Side-chain swaps in a minibinder against a peptidase A2 domain-containing protein

The target is a peptidase A2 domain-containing protein from a Chloroflexota bacterium, and the sequence used may be a single domain of it.

Target sequence: MYRFDNVSKPPAPYLAVVVRHPHTRAEIRIAAKLDTGAAKSVIPSSVVATLNLETMGSLSARGFNQAIDTYPVYYVELEVADLKLPMLPVIALPRQDMLLGRDILNYFIITLDGKAGAFEMHDP

Starting 68-residue minibinder: MIYRKKVEVLTDDGDLLTIHLILNKIGDKLKIFIHIKNENTGKKILIEIRFRREGDKFKIKKIDVKVN

Modelled complex:
């Protein structure tokens, strides 16, 4: 059972995750927001610097400014709830928190109870 | 399941290659990642091989190769 984070307005479903360099194993624990509107998960740009992540490939996507942009891809290990993925491709943006997109969320049965300000994530 | 292996190879030309193998099995899906970095040049190759269980065998479904 997780609680919505009241710092966001309106409150949003956040949880702590571990992001790890897949080879050096350096890690950081950060807040991550569930984002069903995102196809790809996004890490904060600061995490790239902190973990000394290197790019591997790129992807083109319609940017948040409505233009088509090319983004470097980084690979990370991710621990979220009871799931561990050792080589997850992500993009980086100047954010304070991680976005968990459908590339991650589709591993879980998720129950959002906005009235209670709570949520569950299960990988049966 | 996650299995990791690191190998360092000195080539005949004197370049150092760092090779990371990651094997990840979740249910009927198996992925193998091979990351090769030439430490002298900075050049990198990532090979991803995806398998799916079909009966009692794993069949290759996709091979993806990225450079740099």
């Amino acid at each position: 059972m997780y609680r919505f984070d009241n710092v966001s307005k309106p409150p949003a479903p956040y949880l702590a995750v571990v992001v790890r360099h897949p080879h050096t194993r350096a890690e950081i624990r950060i807040a991550a927001k569930l984002d069903t509107g995102a196809a790809k998960s996004v890490i904060p740009s600061s995490v790239v610097a902190t973990l000394n992540l290197e790019t591997m490939g790129s992807l083109s996507a319609r940017g948040f400014n409505q233009a088509i942009d090319t983004y470097p891809v980084y690979y990370v290990e991710l621990e979220v709830a009871d799931l561990k993925l050792p080589m997850l491709p992500v993009i980086a943006l100047p954010r304070q928190d991680m976005l968990l997109g459908r590339d991650i969320l589709n591993y879980f049965i998720i129950t959002l109870d906005g009235k209670a300000g709570a949520f569950e994530m299960h990988d049966p | 399941m996650i299995y990791r292996k690191k190998v360092e190879v000195l080539t005949d030309d004197g370049d150092l290659l760092t090779i990371h193998l990651i094997l990840n099995k979740i249910g009927d899906k198996l992925k193998i990642f091979i990351h090769i970095k030439n430490e002298n040049t900075g050049k990198k190759i990532l090979i991803e091989i995806r398998f799916r269980r079909e009966g009692d065998k794993f069949k290759i479904k996709k091979i993806d190769v990225k450079v740099n």

The site spans target strands and loops, with hydrophobic Met56, Tyr75, Pro86 and Met87 alongside polar His23, Arg25, Glu54 and Glu77. The binder meets it with five strands. All structures are predictions, and changes in binding come from a model that scores them, not from experiment. Each trial is compared with the baseline, the best design up to that point.

Trial 1. Swapping binder arginine 4 to threonine and asparagine 68 to glutamate sharply reduces predicted binding. Arg4, on strand 1, forms a salt bridge with target Glu77 and lies against Arg25 despite their like charge, while terminal Asn68 only grazes target Thr55, Met56 and Gly57. The variant cannot be placed reliably. Losing the salt bridge is a plausible cause, but the swaps are not separated.

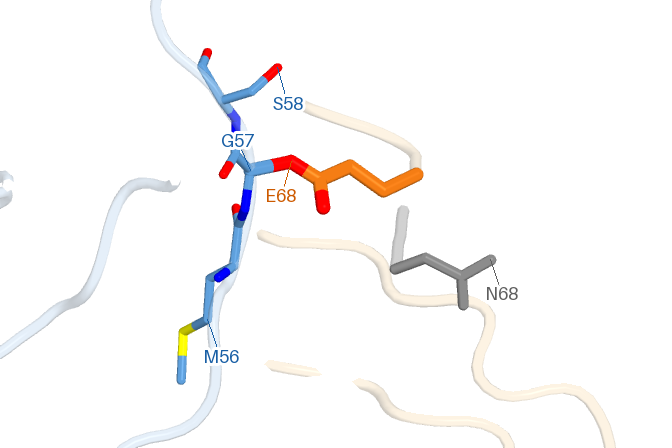
Asparagine 68 to glutamate near target Met56, Gly57 and Ser58, with the old side chain gray, the new one orange and target residues blue. The close-ups each come from a single predicted structure, whose polar contacts are dashed; the description keeps to bonds found in a majority of the models.

Trial 2. With histidine 20 to arginine and isoleucine 26 to leucine, the design ranks far worse. Both sit on binder strand 2, where His20 rests on target His23 and Ile26 brushes Leu85 and Tyr107. No dependable complex emerges to show which swap is at fault.

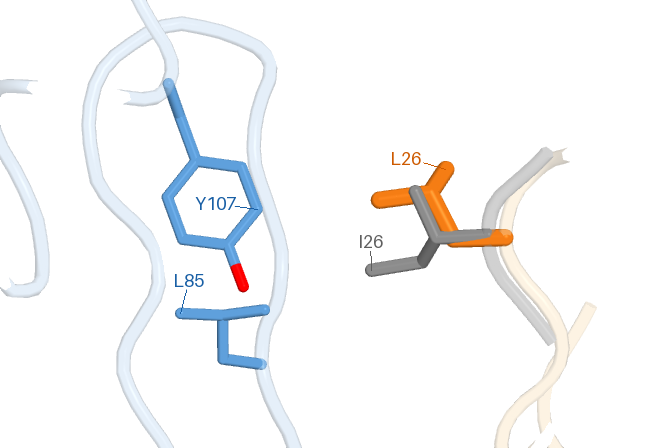
Isoleucine 26 to leucine, overlaid on the earlier design's pose, with target Leu85 and Tyr107.

Trial 3. Isoleucine 2 to arginine makes predicted affinity fall steeply. Ile2, on strand 1, packs against target Lys84 and Pro86, whereas the variant has no convincing binding mode. A long cation probably suits neither the nonpolar proline ring nor the positive lysine.

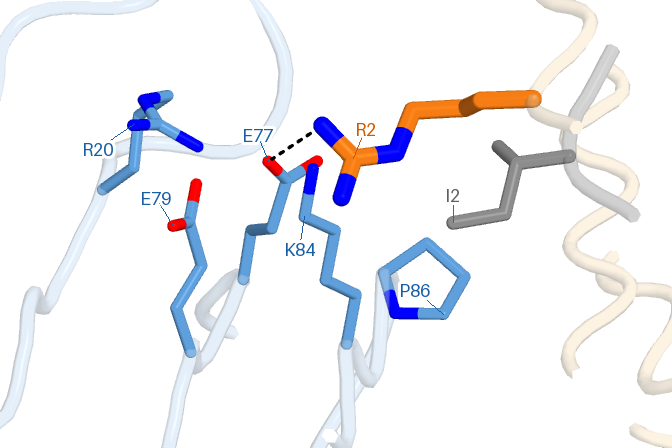
Isoleucine 2 to arginine, with target Arg20, Glu77, Glu79, Lys84 and Pro86.

Trial 4. Lysine 37 to arginine leaves predicted binding essentially unchanged. Either cation reaches from strand 3 to form a salt bridge with target Glu54, which likely explains the tie. The baseline keeps lysine.

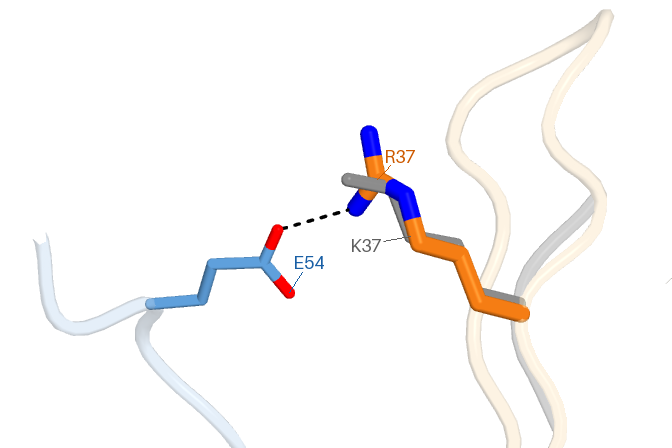
Lysine 37 to arginine, with target Glu54.

Trial 5. Phenylalanine 33 to valine is far inferior by the score. The ring on strand 3 lies against target Met87, a favorable kind of pairing between an aromatic face and a sulfur-bearing chain. With valine the pose becomes uncertain, suggesting that a small hydrophobic group cannot replace the ring.

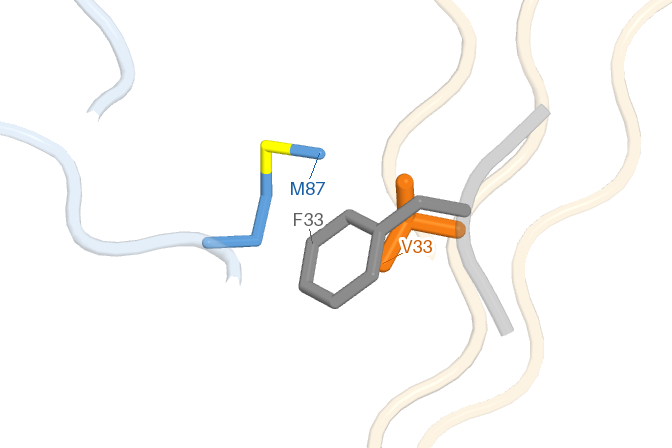
Phenylalanine 33 to valine, with target Met87.

Trial 6. Combining phenylalanine 33 to methionine with lysine 66 to leucine gives much lower predicted affinity. Met33 still meets target Met87 and also reaches Tyr75, and binder His35 gains a hydrogen bond to target His23. On strand 5, Lys66 packs against target Met56 and Gly57, but Leu66 only skims Met56 and Tyr75. Either the missing ring or this looser fit could be responsible.

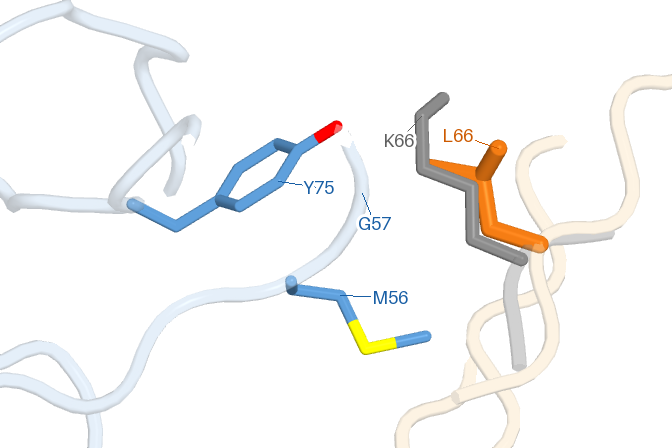
Lysine 66 to leucine, with target Met56, Gly57 and Tyr75.

Trial 7. Lysine 66 to valine improves predicted binding. Valine stays against target Met56 but gives up Gly57, and binder Ile22 slips off target Met87, so the contacts do not explain the gain. Valine's preference for strands may help, as may removing a charge beside methionine. Val66 enters the baseline.

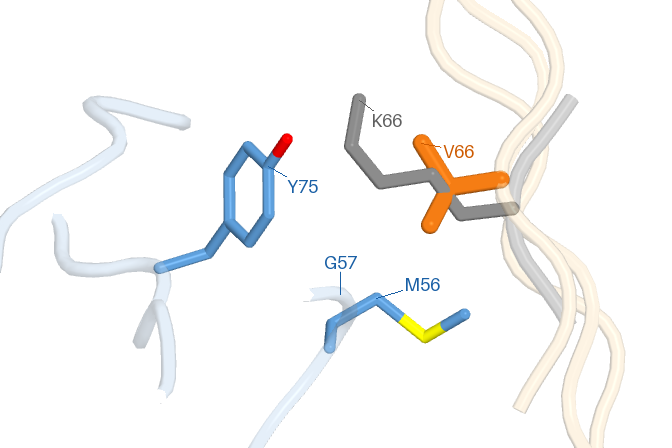
Lysine 66 to valine, with target Met56, Gly57 and Tyr75.

Trial 8. On swapping asparagine 24 to histidine and isoleucine 26 to tyrosine, predicted affinity rises. His24, on strand 2, rests on target Pro86 as asparagine does. Where Ile26 makes only glancing contact, Tyr26 packs against target Leu83 and Tyr107 and hydrogen-bonds to Asp123. A longer ring with a polar tip appears well suited to this mixed patch, although neither swap is tested alone. Both are carried forward.

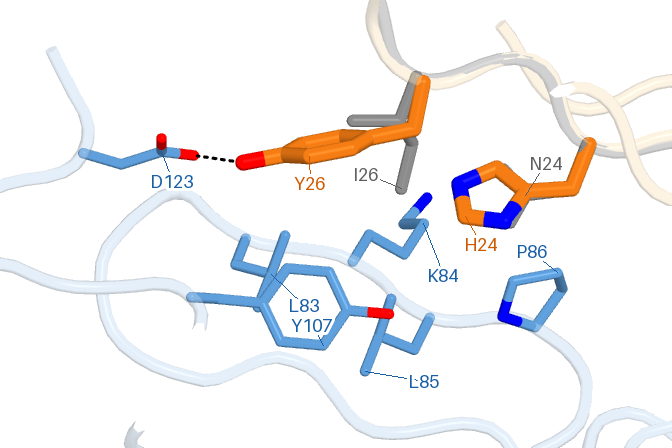
Isoleucine 26 to tyrosine and asparagine 24 to histidine, with target Leu83, Lys84, Leu85, Pro86, Tyr107 and Asp123.

Trial 9. The design with tyrosine 26 to aspartate and leucine 46 to methionine ranks worse. Asp26 loses target Leu83 and the bond to Asp123, and scarcely reaches Tyr107. On strand 4, Met46 keeps leucine's contacts with target Met56, Tyr75 and Met87. The contacts therefore point to position 26, without proving it.

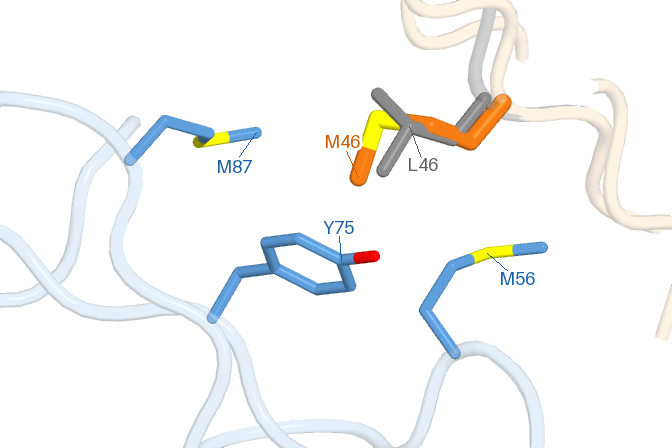
Leucine 46 to methionine, with target Met56, Tyr75 and Met87.

Trial 10. Predicted binding is greatly reduced by isoleucine 45 to leucine together with leucine 46 to tyrosine. Position 45 is marginal to target Met56 in either form. Tyr46 retains target Met56 and Tyr75 but loses Met87, perhaps because its rigid ring fits poorly among them. Binder Asn68 also loses hydrogen bonds it makes in the baseline, and new ones from binder Arg4 and His20 do not compensate.

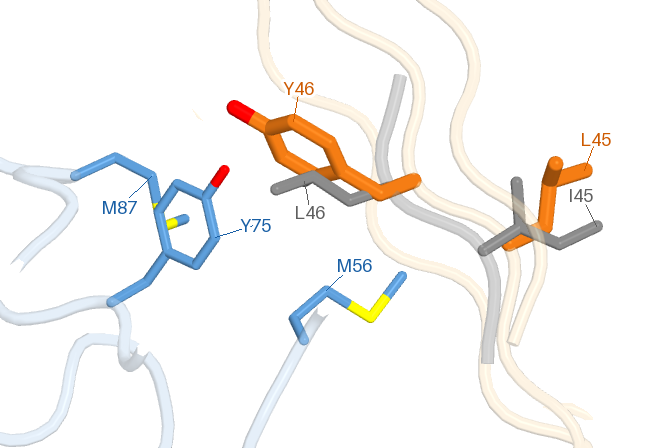
Leucine 46 to tyrosine and isoleucine 45 to leucine, with target Met56, Tyr75 and Met87.

Trial 11. Isoleucine 2 to valine, paired with phenylalanine 33 to isoleucine, ranks far worse. The shorter Val2 keeps target Pro86 but not Lys84. Ile33 still touches target Met87, yet binder Leu46 no longer does. Thinner packing at either place may outweigh the hydrogen bonds that binder His20 and His35 gain to target His23.

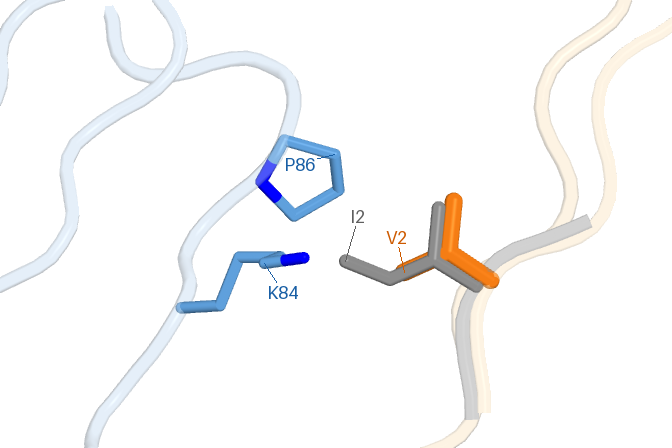
Isoleucine 2 to valine, with target Lys84 and Pro86.

Trial 12. Predicted affinity is far lower for leucine 46 to aspartate. Aspartate retains only target Met56, leaving Tyr75 and Met87, and nearby binder Lys44 loses its hold on target Met56 and the Thr55 backbone. A short carboxylate is probably costly to shield from water on this hydrophobic surface.

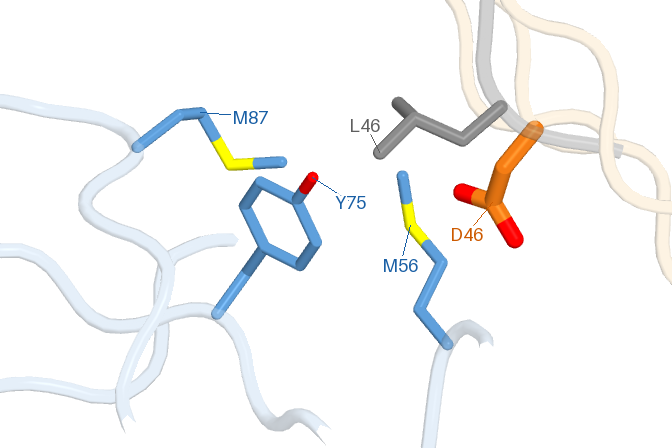
Leucine 46 to aspartate, with target Met56, Tyr75 and Met87.

Trial 13. Swapping arginine 4 to tyrosine and leucine 46 to tyrosine yields a design far inferior by the score. Tyr4 cannot form the salt bridge to target Glu77, and Tyr46 again replaces the leucine lying against target Met56, Tyr75 and Met87. The model finds no trustworthy pose, and both swaps remain suspects.

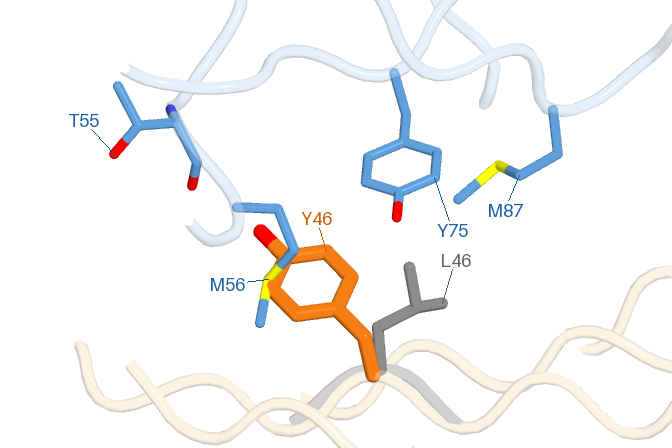
Leucine 46 to tyrosine, overlaid on the earlier design's pose, with target Thr55, Met56, Tyr75 and Met87.

Trial 14. With phenylalanine 33 to isoleucine alone, predicted affinity falls sharply. Ile33 touches target Met87 and binder Ile22 regains it, but binder Leu46 again loses it. The ring may organize the packing around this methionine in a way a branched chain cannot. This swap could account for trial 11 by itself, leaving the effect of Val2 unresolved.

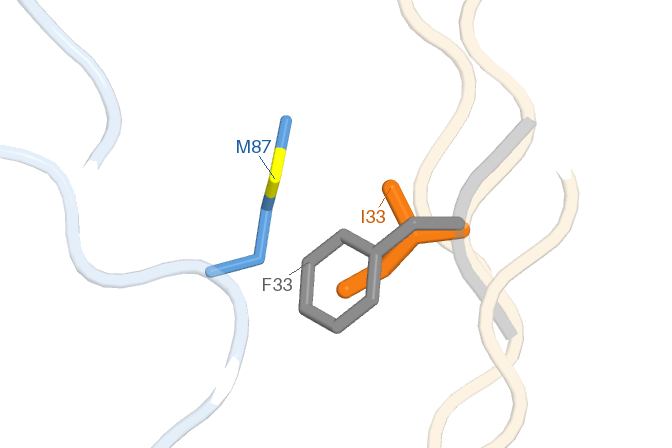
Phenylalanine 33 to isoleucine, with target Met87.

Trial 15. Histidine 24 to arginine with lysine 31 to glutamate strongly reduces predicted binding. Arg24 stays on target Pro86 and adds a hydrogen bond to the Lys84 backbone, while position 31, on strand 3, has no persistent target contact before or after. Binder His35 gains a bond to target His23, and binder Asn68 loses one to target Thr55. These shifts do not explain so large a drop.

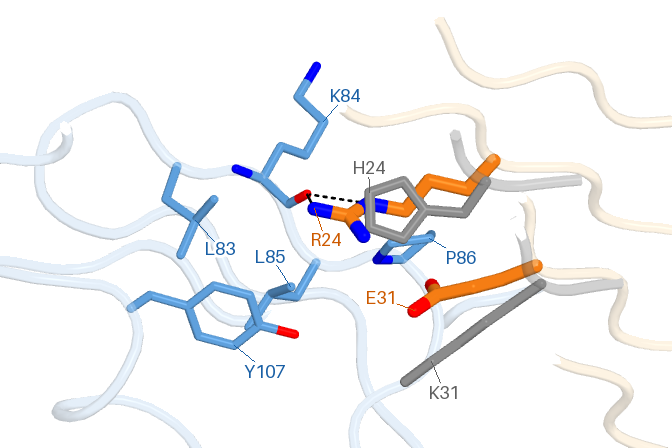
Histidine 24 to arginine and lysine 31 to glutamate, with target Leu83, Lys84, Leu85, Pro86 and Tyr107.

Trial 16. The pairing of histidine 24 to aspartate and valine 67 to tryptophan ranks worse. Asp24 still meets target Pro86, though a carboxylate is probably a poorer partner for proline than a ring is. Trp67, on strand 5, only brushes target Met56 and Gly57 despite its bulk. Binder Leu46 leaves target Met87 and binder Asn68 loses its bonds to target Thr55, with neither swap singled out as the cause.

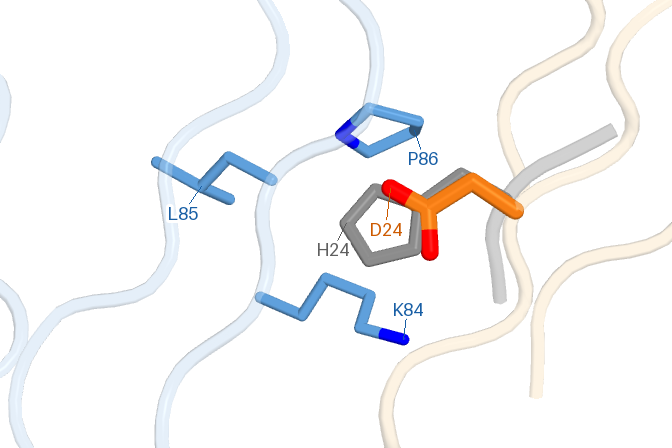
Histidine 24 to aspartate, with target Lys84, Leu85 and Pro86.

Trial 17. Predicted affinity is higher with histidine 35 to tyrosine and lysine 44 to alanine. Tyr35, on strand 3, keeps histidine's packing on target His23 and extends to Glu54, contacting and hydrogen-bonding to it. Ala44, on strand 4, stays on target Met56 but gives up lysine's salt bridge to Glu54 and its bond to the Thr55 backbone. Binder Lys6 and His20 gain hydrogen bonds to target His23 and binder Ile22 returns to Met87, while binder Leu46 leaves Met56 and Asn68 releases Thr55. Tyrosine may take over from lysine at Glu54, but the credit belongs to the pair, and both swaps are kept.

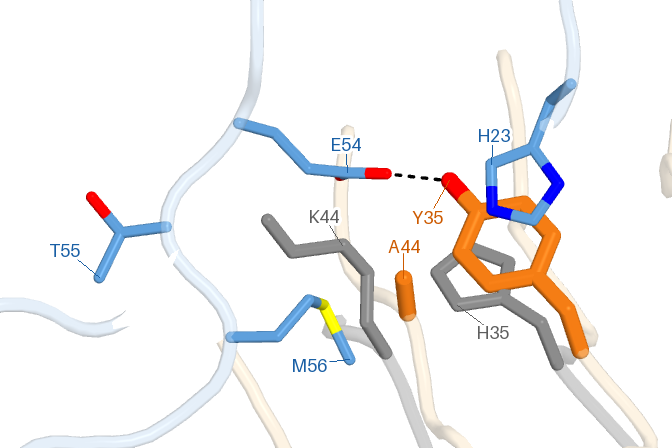
Histidine 35 to tyrosine and lysine 44 to alanine, with target His23, Glu54, Thr55 and Met56.

The trial 17 design is the best overall. It carries His24, Tyr26, Tyr35, Ala44 and Val66, ranks far better than the start, and has a confidently predicted interface.

Final sequence: MIYRKKVEVLTDDGDLLTIHLILHKYGDKLKIFIYIKNENTGKAILIEIRFRREGDKFKIKKIDVVVN

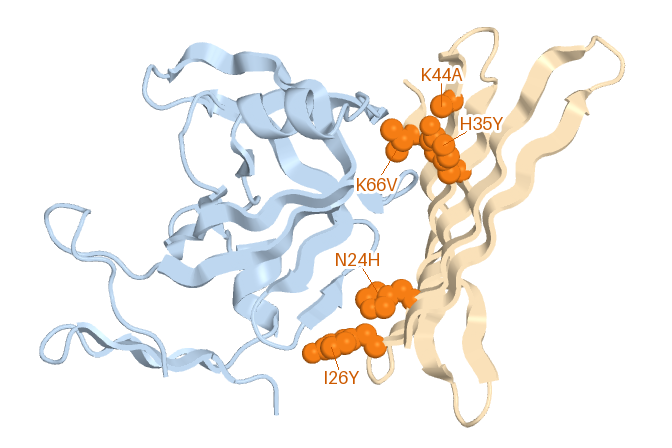
The whole final complex, with the target pale blue, the binder pale orange and side chains that differ from the start as orange spheres.

The predictions favor a hydrophobic center over target Met87, Tyr75 and Pro86, supplied by an aromatic Phe33, aliphatic Leu46 and Ile22, and Ile2 beside the proline. Target Met56 is covered by small nonpolar side chains, Val66 and Ala44, and binder Val67 pairs its backbone with target Gly57. At the edges, the favored designs use rings: Tyr26 bonding to target Asp123, Tyr35 bonding to Glu54, and His24 on Leu85 and Pro86, although each arrives with another swap. Binder Lys6 and His20 hydrogen-bond to target His23, and Arg4 appears worth keeping opposite Glu77, while position 37 accepts lysine or arginine.

The clearest things to avoid are arginine at binder position 2, aspartate at 46, and valine or isoleucine at 33. Paired swaps also caution against tyrosine at 46, aspartate at 26 and either charge at 24. Added hydrogen bonds at the rim do not rescue predicted binding in the variants that disturb the packing around target Met87.